# Substitutions in a minibinder against an Lrp/AsnC family regulator

The starting design is an 87-residue minibinder that lays its fifth strand alongside a strand of its target, an Lrp/AsnC family transcriptional regulator from Actinomycetes.

Target sequence: MEIDDLDRRIIDQLRVDGRRSFGEIGRSVGLSEASVRARYGRLQRRGVLQVVGMTDARLLGEVEVHLAIRVQRVPLAFVARELSRLAEVRYVASCVGPYDLITDVRCRDLAHLAELLTERVRRINGVEYAEALTVLEVVKDTYLWAGFRDVTPTAAERILPR

Starting design: GVEVTKEFKDRRAVARLIGPGHDKEVEAFADPIRDEGDRVVYRLQIPIRDRSGLRINIYHYIRVPKSELESLAEQIVDFILKYILGL

Predicted starting complex, target first:
């Protein structure tokens, strides 16, 4: 269904700071707290908006990996569903390109990743080939940037993230 | 028993597990990709194969202190044995 201008302004508030209260948002956009809560609930039920806490895998000592998967001889939706059942898999999308599915995966360590790939992902009917790309460094993460508002990089900020 | 062989040449490390019911070979290709001063980051490419051919290609990394570079081959092979072959 359509997203109106007030919905967009609510989304913009929460994209900057997901902890912003419905009262604060209401004052900013000219709505009551109850009206913001109702709009937020609708946006959430429709899958337009989700507010979650995000973590950095490297700082938690975890391994973050992107899988690119080629599927053969079964419906793509079947493989996507099987991948979605894996707790380590945070994101599954079908794509246009040399691969059919791309995923984001987080594991405790390489042994965990190797077991996941060789004993579970590989065993899904229809997985022809998979590439696992381990994240060495996160340079930019739009999920983390949802909390940065009006920041223009200065000379000091041109140094890449750790 | 089970025989483990180790080889490292031209940035290719190989560990092979040979024995009753076993004939597994895992290779890794190591290339330096970043100099961090006291250590070098190596990209590891670890192809996983079965009878149907290449099934999984794992790109991972290790950080190796420059003082330990002469043991790079041993570190990669031990890494394969421990984390990929489960030994």
């Amino acid at each position: 269904m359509e997203i109106d201008d007030l919905d967009r302004r609510i989304i913009d508030q929460l994209r900057v700071d997901g902890r912003r209260s419905f009262g604060e948002i209401g004052r900013s956009v000219g709505l009551s707290e109850a009206s913001v809560r109702a709009r937020y609930g609708r946006l959430q039920r429709r899958g337009v908006l989700q507010v979650v806490g995000m973590t950095d895998a490297r700082l938690l000592g975890e391994v973050e990996v992107h899988l690119a998967i080629r599927v053969q001889r079964v419906p793509l939706a079947f493989v996507a569903r099987e991948l979605s059942r894996l707790a380590e898999v945070r994101y599954v999308a079908s794509c246009v390109g040399p691969y059919d599915l791309i995923t984001d995966v987080r594991c405790r360590d390489l042994a965990h990743l190797a077991e996941l790939l060789t004993e579970r992902v590989r065993r899904i009917n229809g997985v022809e080939y998979a590439e696992a790309l381990t994240v060495l460094e996160v340079v930019k993460d739009t999920y983390l940037w949802a909390g940065f508002r009006d920041v223009t990089p200065t000379a000091a900020e041109r140094i890449l993230p750790r | 028993g089970v025989e483990v062989t180790k080889e490292f040449k031209d940035r290719r490390a190989v560990a092979r597990l040979i024995g009753p019911g076993h004939d597994k070979e895992v290779e890794a290709f190591a290339d330096p990709i970043r100099d961090e001063g006291d250590r070098v980051v190596y990209r590891l490419q670890i192809p996983i194969r079965d009878r149907s051919g290449l099934r999984i290609n794992i790109y991972h990394y290790i950080r190796v202190p420059k003082s330990e570079l002469e043991s790079l081959a041993e570190q990669i092979v031990d890494f394969i044995l421990k984390y990929i072959l489960g030994l």

Binder residues Arg55, Asn57 and Tyr59 form backbone hydrogen bonds with target Ala130, Ala132 and Thr134. Between them, binder Ile56 and Ile58 face a target helix around Leu117, while Phe79 and Tyr83 of the binder's helix meet target Leu110. All structures and binding outcomes here are computed, not measured.

## Step 1: F79L

Phe79, in the binder's helix, rests against target Leu110. Predicted binding improves after F79L, and the variant becomes the working design.

Leu79 keeps that contact. Elsewhere, binder Lys24 gains a salt bridge to target Glu119, and binder Ile48 reaches target Thr118. The smaller hydrophobic side chain may let the binder settle more closely against the target helix.

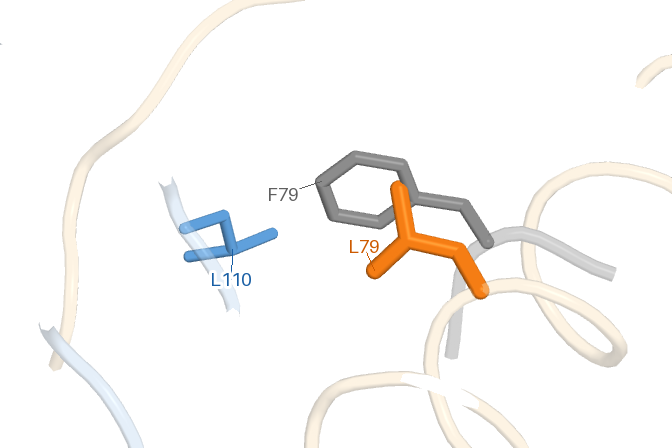
F79L beside target Leu110, with the old side chain in gray, the new one in orange and the target in blue. Each close-up shows one of several predicted models, with close polar atoms joined by dashes; the description keeps to bonds found in a majority of the models.

## Step 2: E25D/Y59F/G86K

Binder Tyr59 lies against target Glu131 and Leu133, whereas Glu25 in the binder's third strand and Gly86 near its C-terminus have no stable partner. The prediction for E25D/Y59F/G86K is a better binder, and all three substitutions are carried forward.

Phe59 keeps the tyrosine's contacts, Asp25 stays off the interface, and Lys86 grazes target Glu115 and Glu119. Binder Ile48 and Ile58 lose touch with target Thr118 and Ala132, respectively. A positive charge near the glutamates could help, but the effects cannot be separated here.

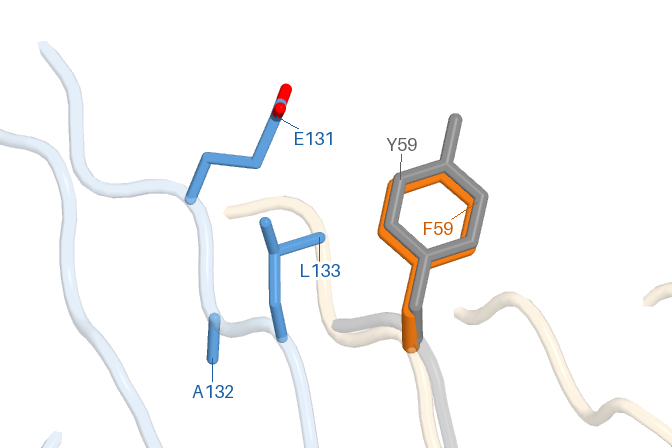
Y59F with target Glu131, Ala132 and Leu133.

## Step 3: Y83W

In the working design, Tyr83 of the binder's helix touches target Ala111. Applying Y83W yields a looser binder in the prediction, so tyrosine stays.

Trp83 still meets Ala111, but neighbouring binder Ile84 loses its contact with target Ala114. The larger ring finds no new partner and may hold the helices apart.

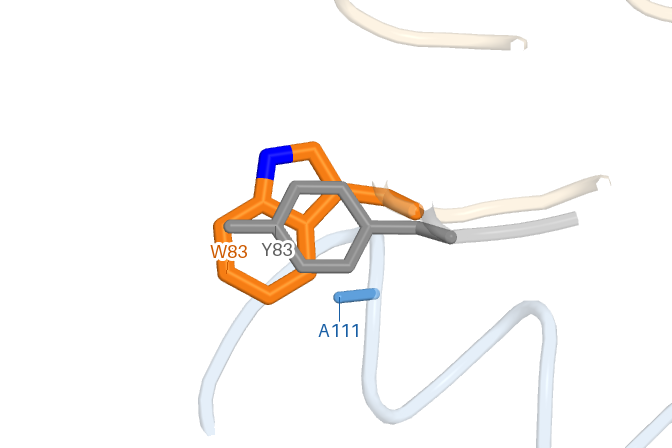
Y83W next to target Ala111.

## Step 4: L54F

Leu54, early in the binder's pairing strand, leans on target Tyr129. Modelled binding deteriorates after L54F, and the substitution is dropped.

Phe54 lies against target Arg122 and Val127 instead. Binder Arg55 leaves Arg122, gains a backbone hydrogen bond with target Glu128 and approaches the like charge of target Arg70. With contacts both gained and lost, the cause is uncertain, but a rigid ring may fit here less well than leucine.

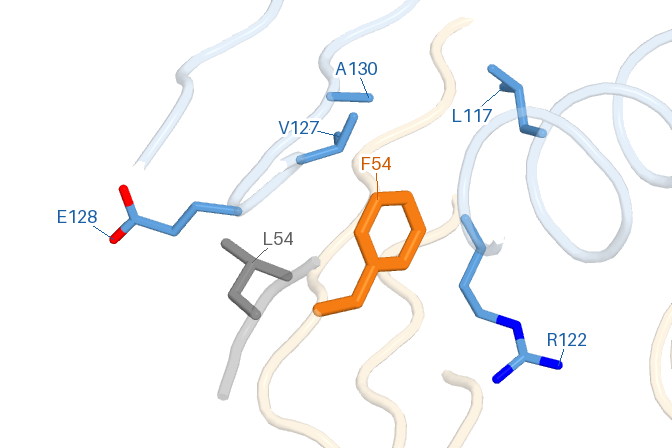
L54F with target Leu117, Arg122, Val127, Glu128 and Ala130, the old binder superimposed on the new pose.

## Step 5: F59T

The ring of binder Phe59 covers target Glu131 and Leu133. F59T comes out as a worse predicted binder, and the working design is unchanged.

Thr59 preserves the backbone hydrogen bonds but loses the side-chain packing, while binder Asn57 picks up a hydrogen bond to Glu131. Threonine suits a strand, yet it is probably too short to cover this surface.

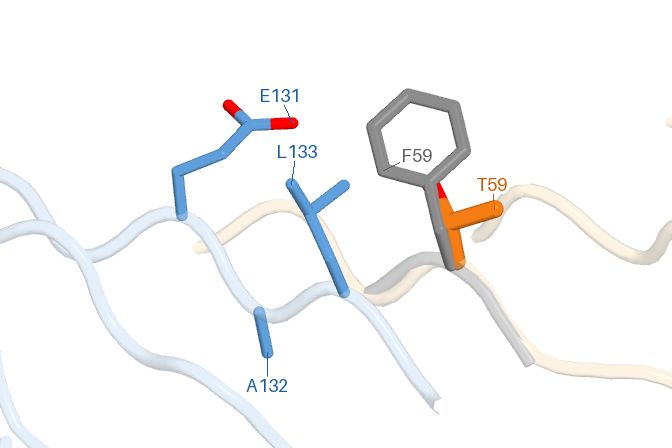
F59T opposite target Glu131, Ala132 and Leu133.

## Step 6: D50P/Y83M

Asp50, in the binder's fourth strand, forms a salt bridge with target Arg122, and binder Tyr83 touches target Ala111. D50P/Y83M is predicted to yield a far looser binder, and neither substitution is kept.

Pro50 touches Arg122 but cannot pair with its charge, and binder Arg55 also loses its hold on that residue. Met83 shifts to target Leu110 and Ala114. The missing salt bridge and a proline within a strand are plausible costs, though losing the aromatic ring may contribute.

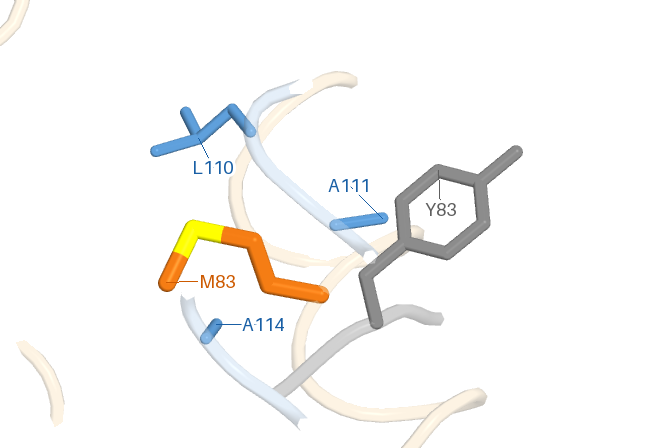
Y83M among target Leu110, Ala111 and Ala114.

## Step 7: L54K/R55D

Binder Leu54 contacts target Tyr129, while binder Arg55 hydrogen-bonds to the backbone of target Arg122, Val127 and Glu128. Computed binding deteriorates sharply after L54K/R55D, so the pair is set aside.

Lys54 only brushes Glu128, and Asp55 retains just its backbone pairing with target Ala130. The salt bridge from binder Lys24 to target Glu119 also goes. Aspartate lacks arginine's reach and side-chain hydrogen-bond donors, which may compound the loss of leucine's hydrophobic contact.

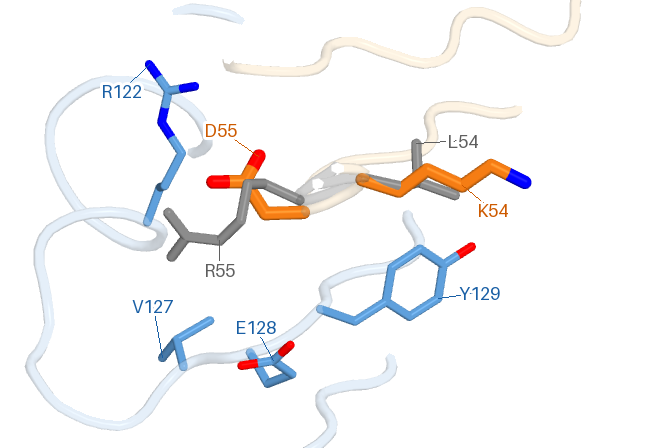
L54K and R55D with target Arg122, Val127, Glu128 and Tyr129.

## Step 8: L54Y

Binder Leu54, which sits against target Tyr129, becomes tyrosine. The computed result for L54Y is a worse binder, and leucine remains.

Tyr54 contacts target Arg122 and Val127 and hydrogen-bonds to the Arg122 backbone. Binder Arg55 gives up its own bond there and moves onto Tyr129, near target Arg70. As with phenylalanine, an aromatic ring seems to suit this position less well, even with a hydroxyl to offer.

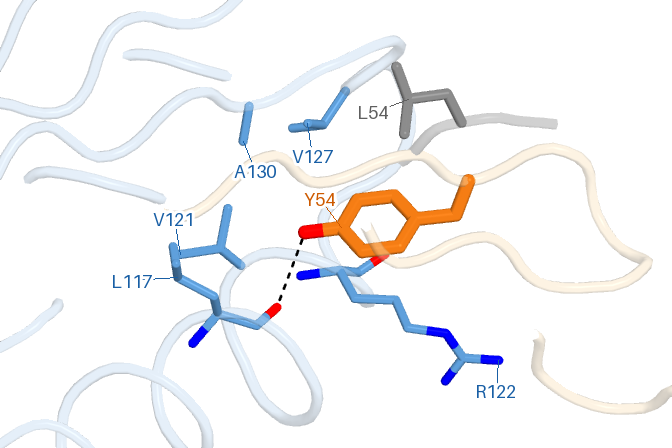
L54Y with target Leu117, Val121, Arg122, Val127 and Ala130, the old binder overlaid on the new pose.

## Step 9: L54V/R55D

Binder Leu54 meets target Tyr129, and binder Arg55 reaches the backbone of target Arg122, Val127 and Glu128. Applied together, L54V/R55D yields a looser modelled binder and is not retained.

Val54 touches Arg122, while Asp55 lies against Tyr129 without arginine's side-chain hydrogen bonds. Farther away, binder Lys24, Leu79 and Ile84 lose contacts with the target helix. The penalty is milder than with L54K/R55D, suggesting that, alongside Asp55, a hydrophobic residue at 54 is tolerated better than lysine.

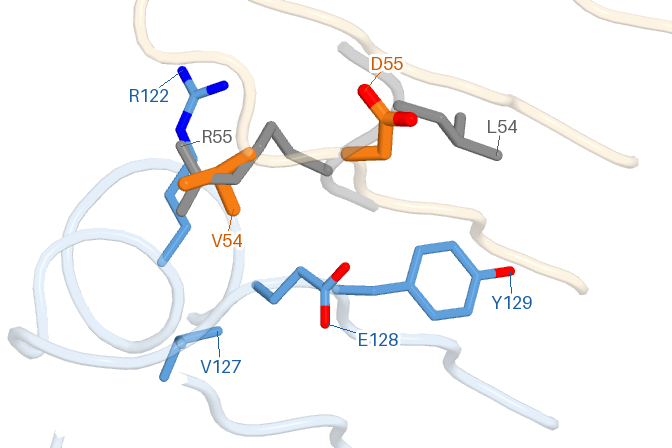
L54V and R55D with target Arg122, Val127, Glu128 and Tyr129.

## Step 10: I56M/I84M

Ile56 in the binder's pairing strand nestles against target Leu117, Thr118 and Arg122, and Ile84 in its helix meets target Ala114. Predicted binding deteriorates greatly after I56M/I84M, so both isoleucines stay.

Met56 trades Thr118 for target Val121 and Ala130, and Met84 has no lasting contact. Compact, branched side chains may fit the target helix better than flexible methionines, although either substitution could account for most of the loss.

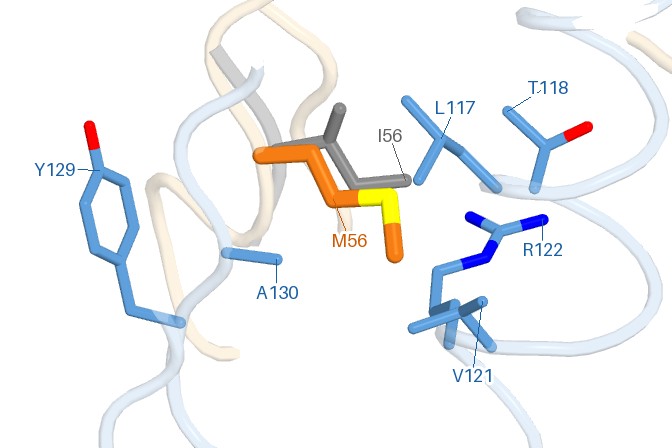
I56M among target Leu117, Thr118, Val121, Arg122, Tyr129 and Ala130.

## Step 11: I46V/L54R

Ile46, in the binder's fourth strand, only skims target Leu110, and binder Leu54 rests on target Tyr129. I46V/L54R gives a far worse predicted binder and is discarded.

The variant cannot be placed reliably on the target, so contacts offer no explanation. Arg54 might be repelled by nearby target arginines, or Val46 might loosen the binder's own packing.

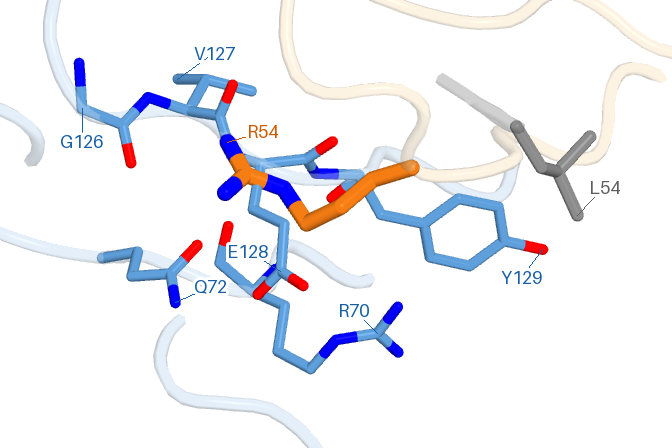
L54R with target Arg70, Gln72, Gly126, Val127, Glu128 and Tyr129, the variant superimposed on the earlier design's pose.

## Step 12: K24M/Y61P

Lys24, in the binder's third strand, forms a salt bridge with target Glu119 but lies near positively charged target Arg122. Binder Tyr61, late in the pairing strand, touches target Thr134 and Leu136. K24M/Y61P is predicted to yield a tighter binder, which becomes the working design.

Met24 lies against target Thr118 and Arg122, and Pro61 keeps the tyrosine's partners. Binder Leu54 moves from target Tyr129 to Arg122 and Val127. Binder Arg34 loses its salt bridge to target Glu137, and binder Arg55 its hydrogen bond to the Arg122 backbone. Replacing repulsion with packing around Arg122 could explain the gain, but proline may share the credit.

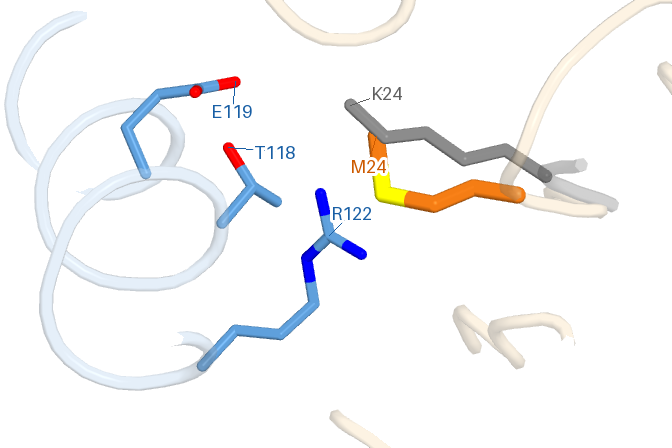
K24M beside target Thr118, Glu119 and Arg122.

## Step 13: M24K/K82R

Binder Met24 contacts target Thr118 and Arg122, while Lys82 in the binder's helix has no regular target partner. Modelled binding deteriorates after M24K/K82R, and neither change is adopted.

Neither Lys24 nor Arg82 holds a target contact, and binder Asp23 loses its salt bridge to Arg122. Binder Asp50 and Leu54 also stop packing there. This supports a role for methionine at 24, though K82R prevents a clean comparison.

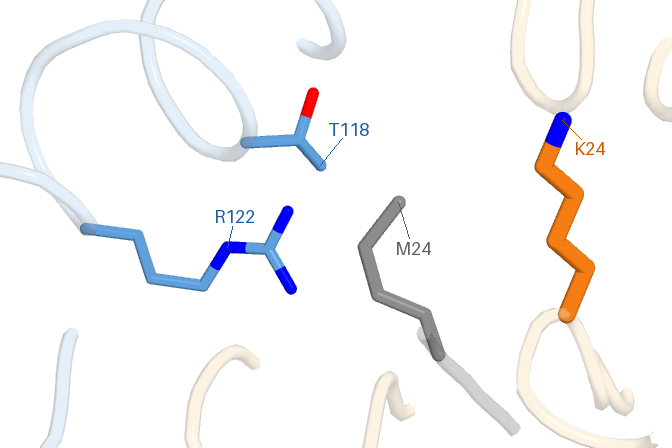
M24K near target Thr118 and Arg122.

## Step 14: D23P/I84H

Asp23, in a binder loop, pairs with the charge of target Arg122, and binder Ile84 touches target Ala114. The prediction for D23P/I84H is a much worse binder, leaving the working design as it is.

Both new residues lack stable target contacts, although binder Arg34 regains its salt bridge to target Glu137. The cost may come from the lost charge pair, the lost hydrophobic contact, or both.

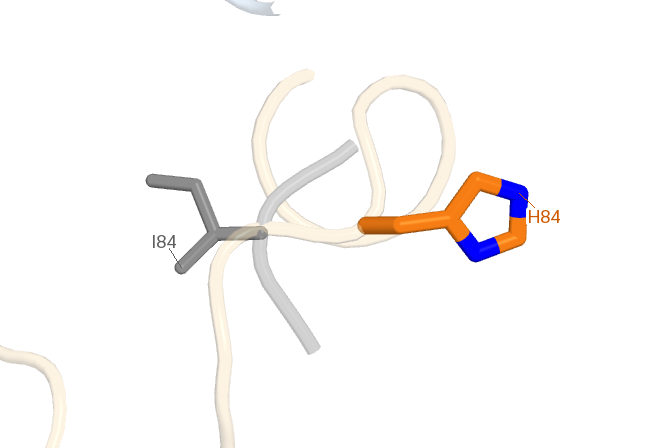
I84H with the old binder overlaid on the new pose and no target residue near enough to draw.

## Step 15: D23Y/N57F

Binder Asp23 forms a salt bridge with target Arg122. Binder Asn57 lies against target Tyr129 and pairs with the backbone of target Ala130 and Ala132. D23Y/N57F is expected to yield a far looser binder and is not carried forward.

No dependable arrangement of the complex emerges, so the new contacts are unknown. Removing the negative charge and adding bulk midway along the pairing strand are both possible causes.

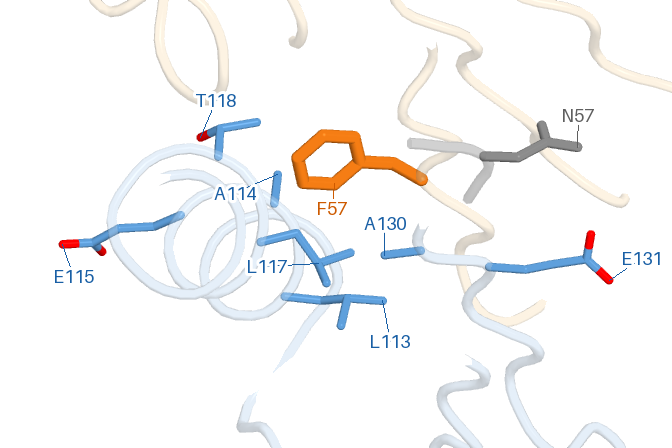
N57F with target Leu113, Ala114, Glu115, Leu117, Thr118, Ala130 and Glu131, the variant placed on the earlier design's pose.

## Step 16: D23E

Binder Asp23, the loop partner of target Arg122, is lengthened by a methylene group. Predicted binding remains comparable after D23E, and the working design keeps aspartate.

Glu23 preserves the salt bridge while coming close to the like charge of target Glu119. Either acidic side chain appears able to serve here.

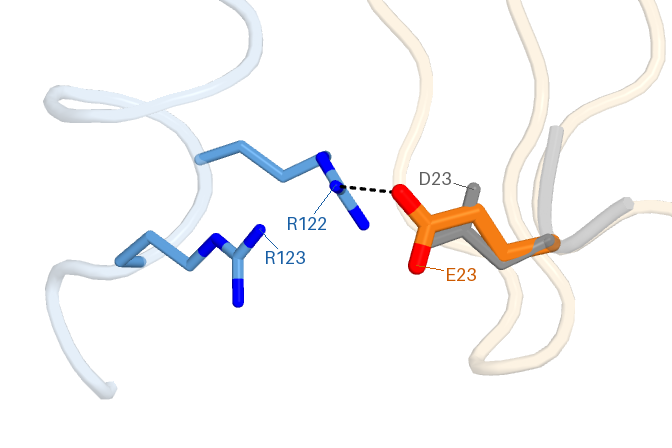
D23E with target Arg122 and Arg123.

## Step 17: F59Y

Binder Phe59, lying over target Glu131 and Leu133, gains a hydroxyl. F59Y brings essentially no change in computed binding, so phenylalanine stays.

Tyr59 makes the same contacts and backbone hydrogen bonds. Taken with F59T, this suggests that the ring matters and the hydroxyl does not. It also hints that the gain in step 2 comes from E25D, G86K or both.

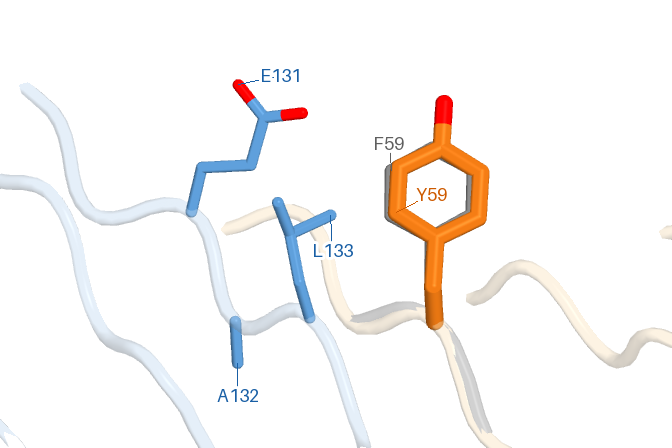
F59Y against target Glu131, Ala132 and Leu133.

## The final design: K24M/E25D/Y59F/Y61P/F79L/G86K

The best design overall is the working design from step 12, which includes the substitutions of steps 1 and 2. It is predicted to bind far better than the start, and its interface is modelled with confidence.

Final sequence: GVEVTKEFKDRRAVARLIGPGHDMDVEAFADPIRDEGDRVVYRLQIPIRDRSGLRINIFHPIRVPKSELESLAEQIVDLILKYILKL

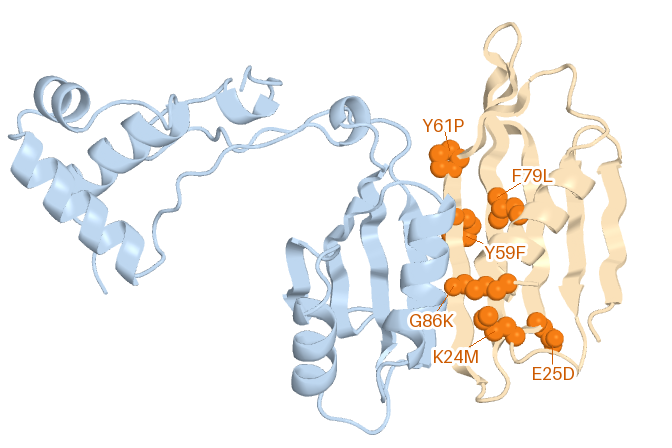
The whole final complex, with the target in pale blue, the binder in pale orange and side chains that differ from the start as orange spheres.

## What this target wants from a binder

The predictions favor a binder strand whose positions 55, 57 and 59 pair with the target backbone from Glu128 to Thr134. Along that strand they prefer leucine at 54 and an aromatic ring, phenylalanine or tyrosine, at 59. The best design also retains Arg55, Asn57 and His60, the last hydrogen-bonding to target Thr134, and it accommodates proline at 61.

Against the target helix from Leu110 to Thr118, the favored binder side chains are mostly branched and hydrophobic: Ile56, Ile58, Leu79 and Ile84, together with Tyr83. Around target Arg122, the favored arrangement combines binder acids (aspartate or glutamate at 23, aspartate at 50) with nonpolar packing from Met24 and Leu54.

Single substitutions in the binder argue against aromatic rings at 54, threonine at 59, phenylalanine at 79 and tryptophan at 83. The predictions also disfavor a positive charge at 24 or 54, aspartate at 55, phenylalanine at 57, and loss of the acids at 23 and 50 or the isoleucines at 56 and 84. Those cautions are less certain, because each rests on substitutions made in pairs.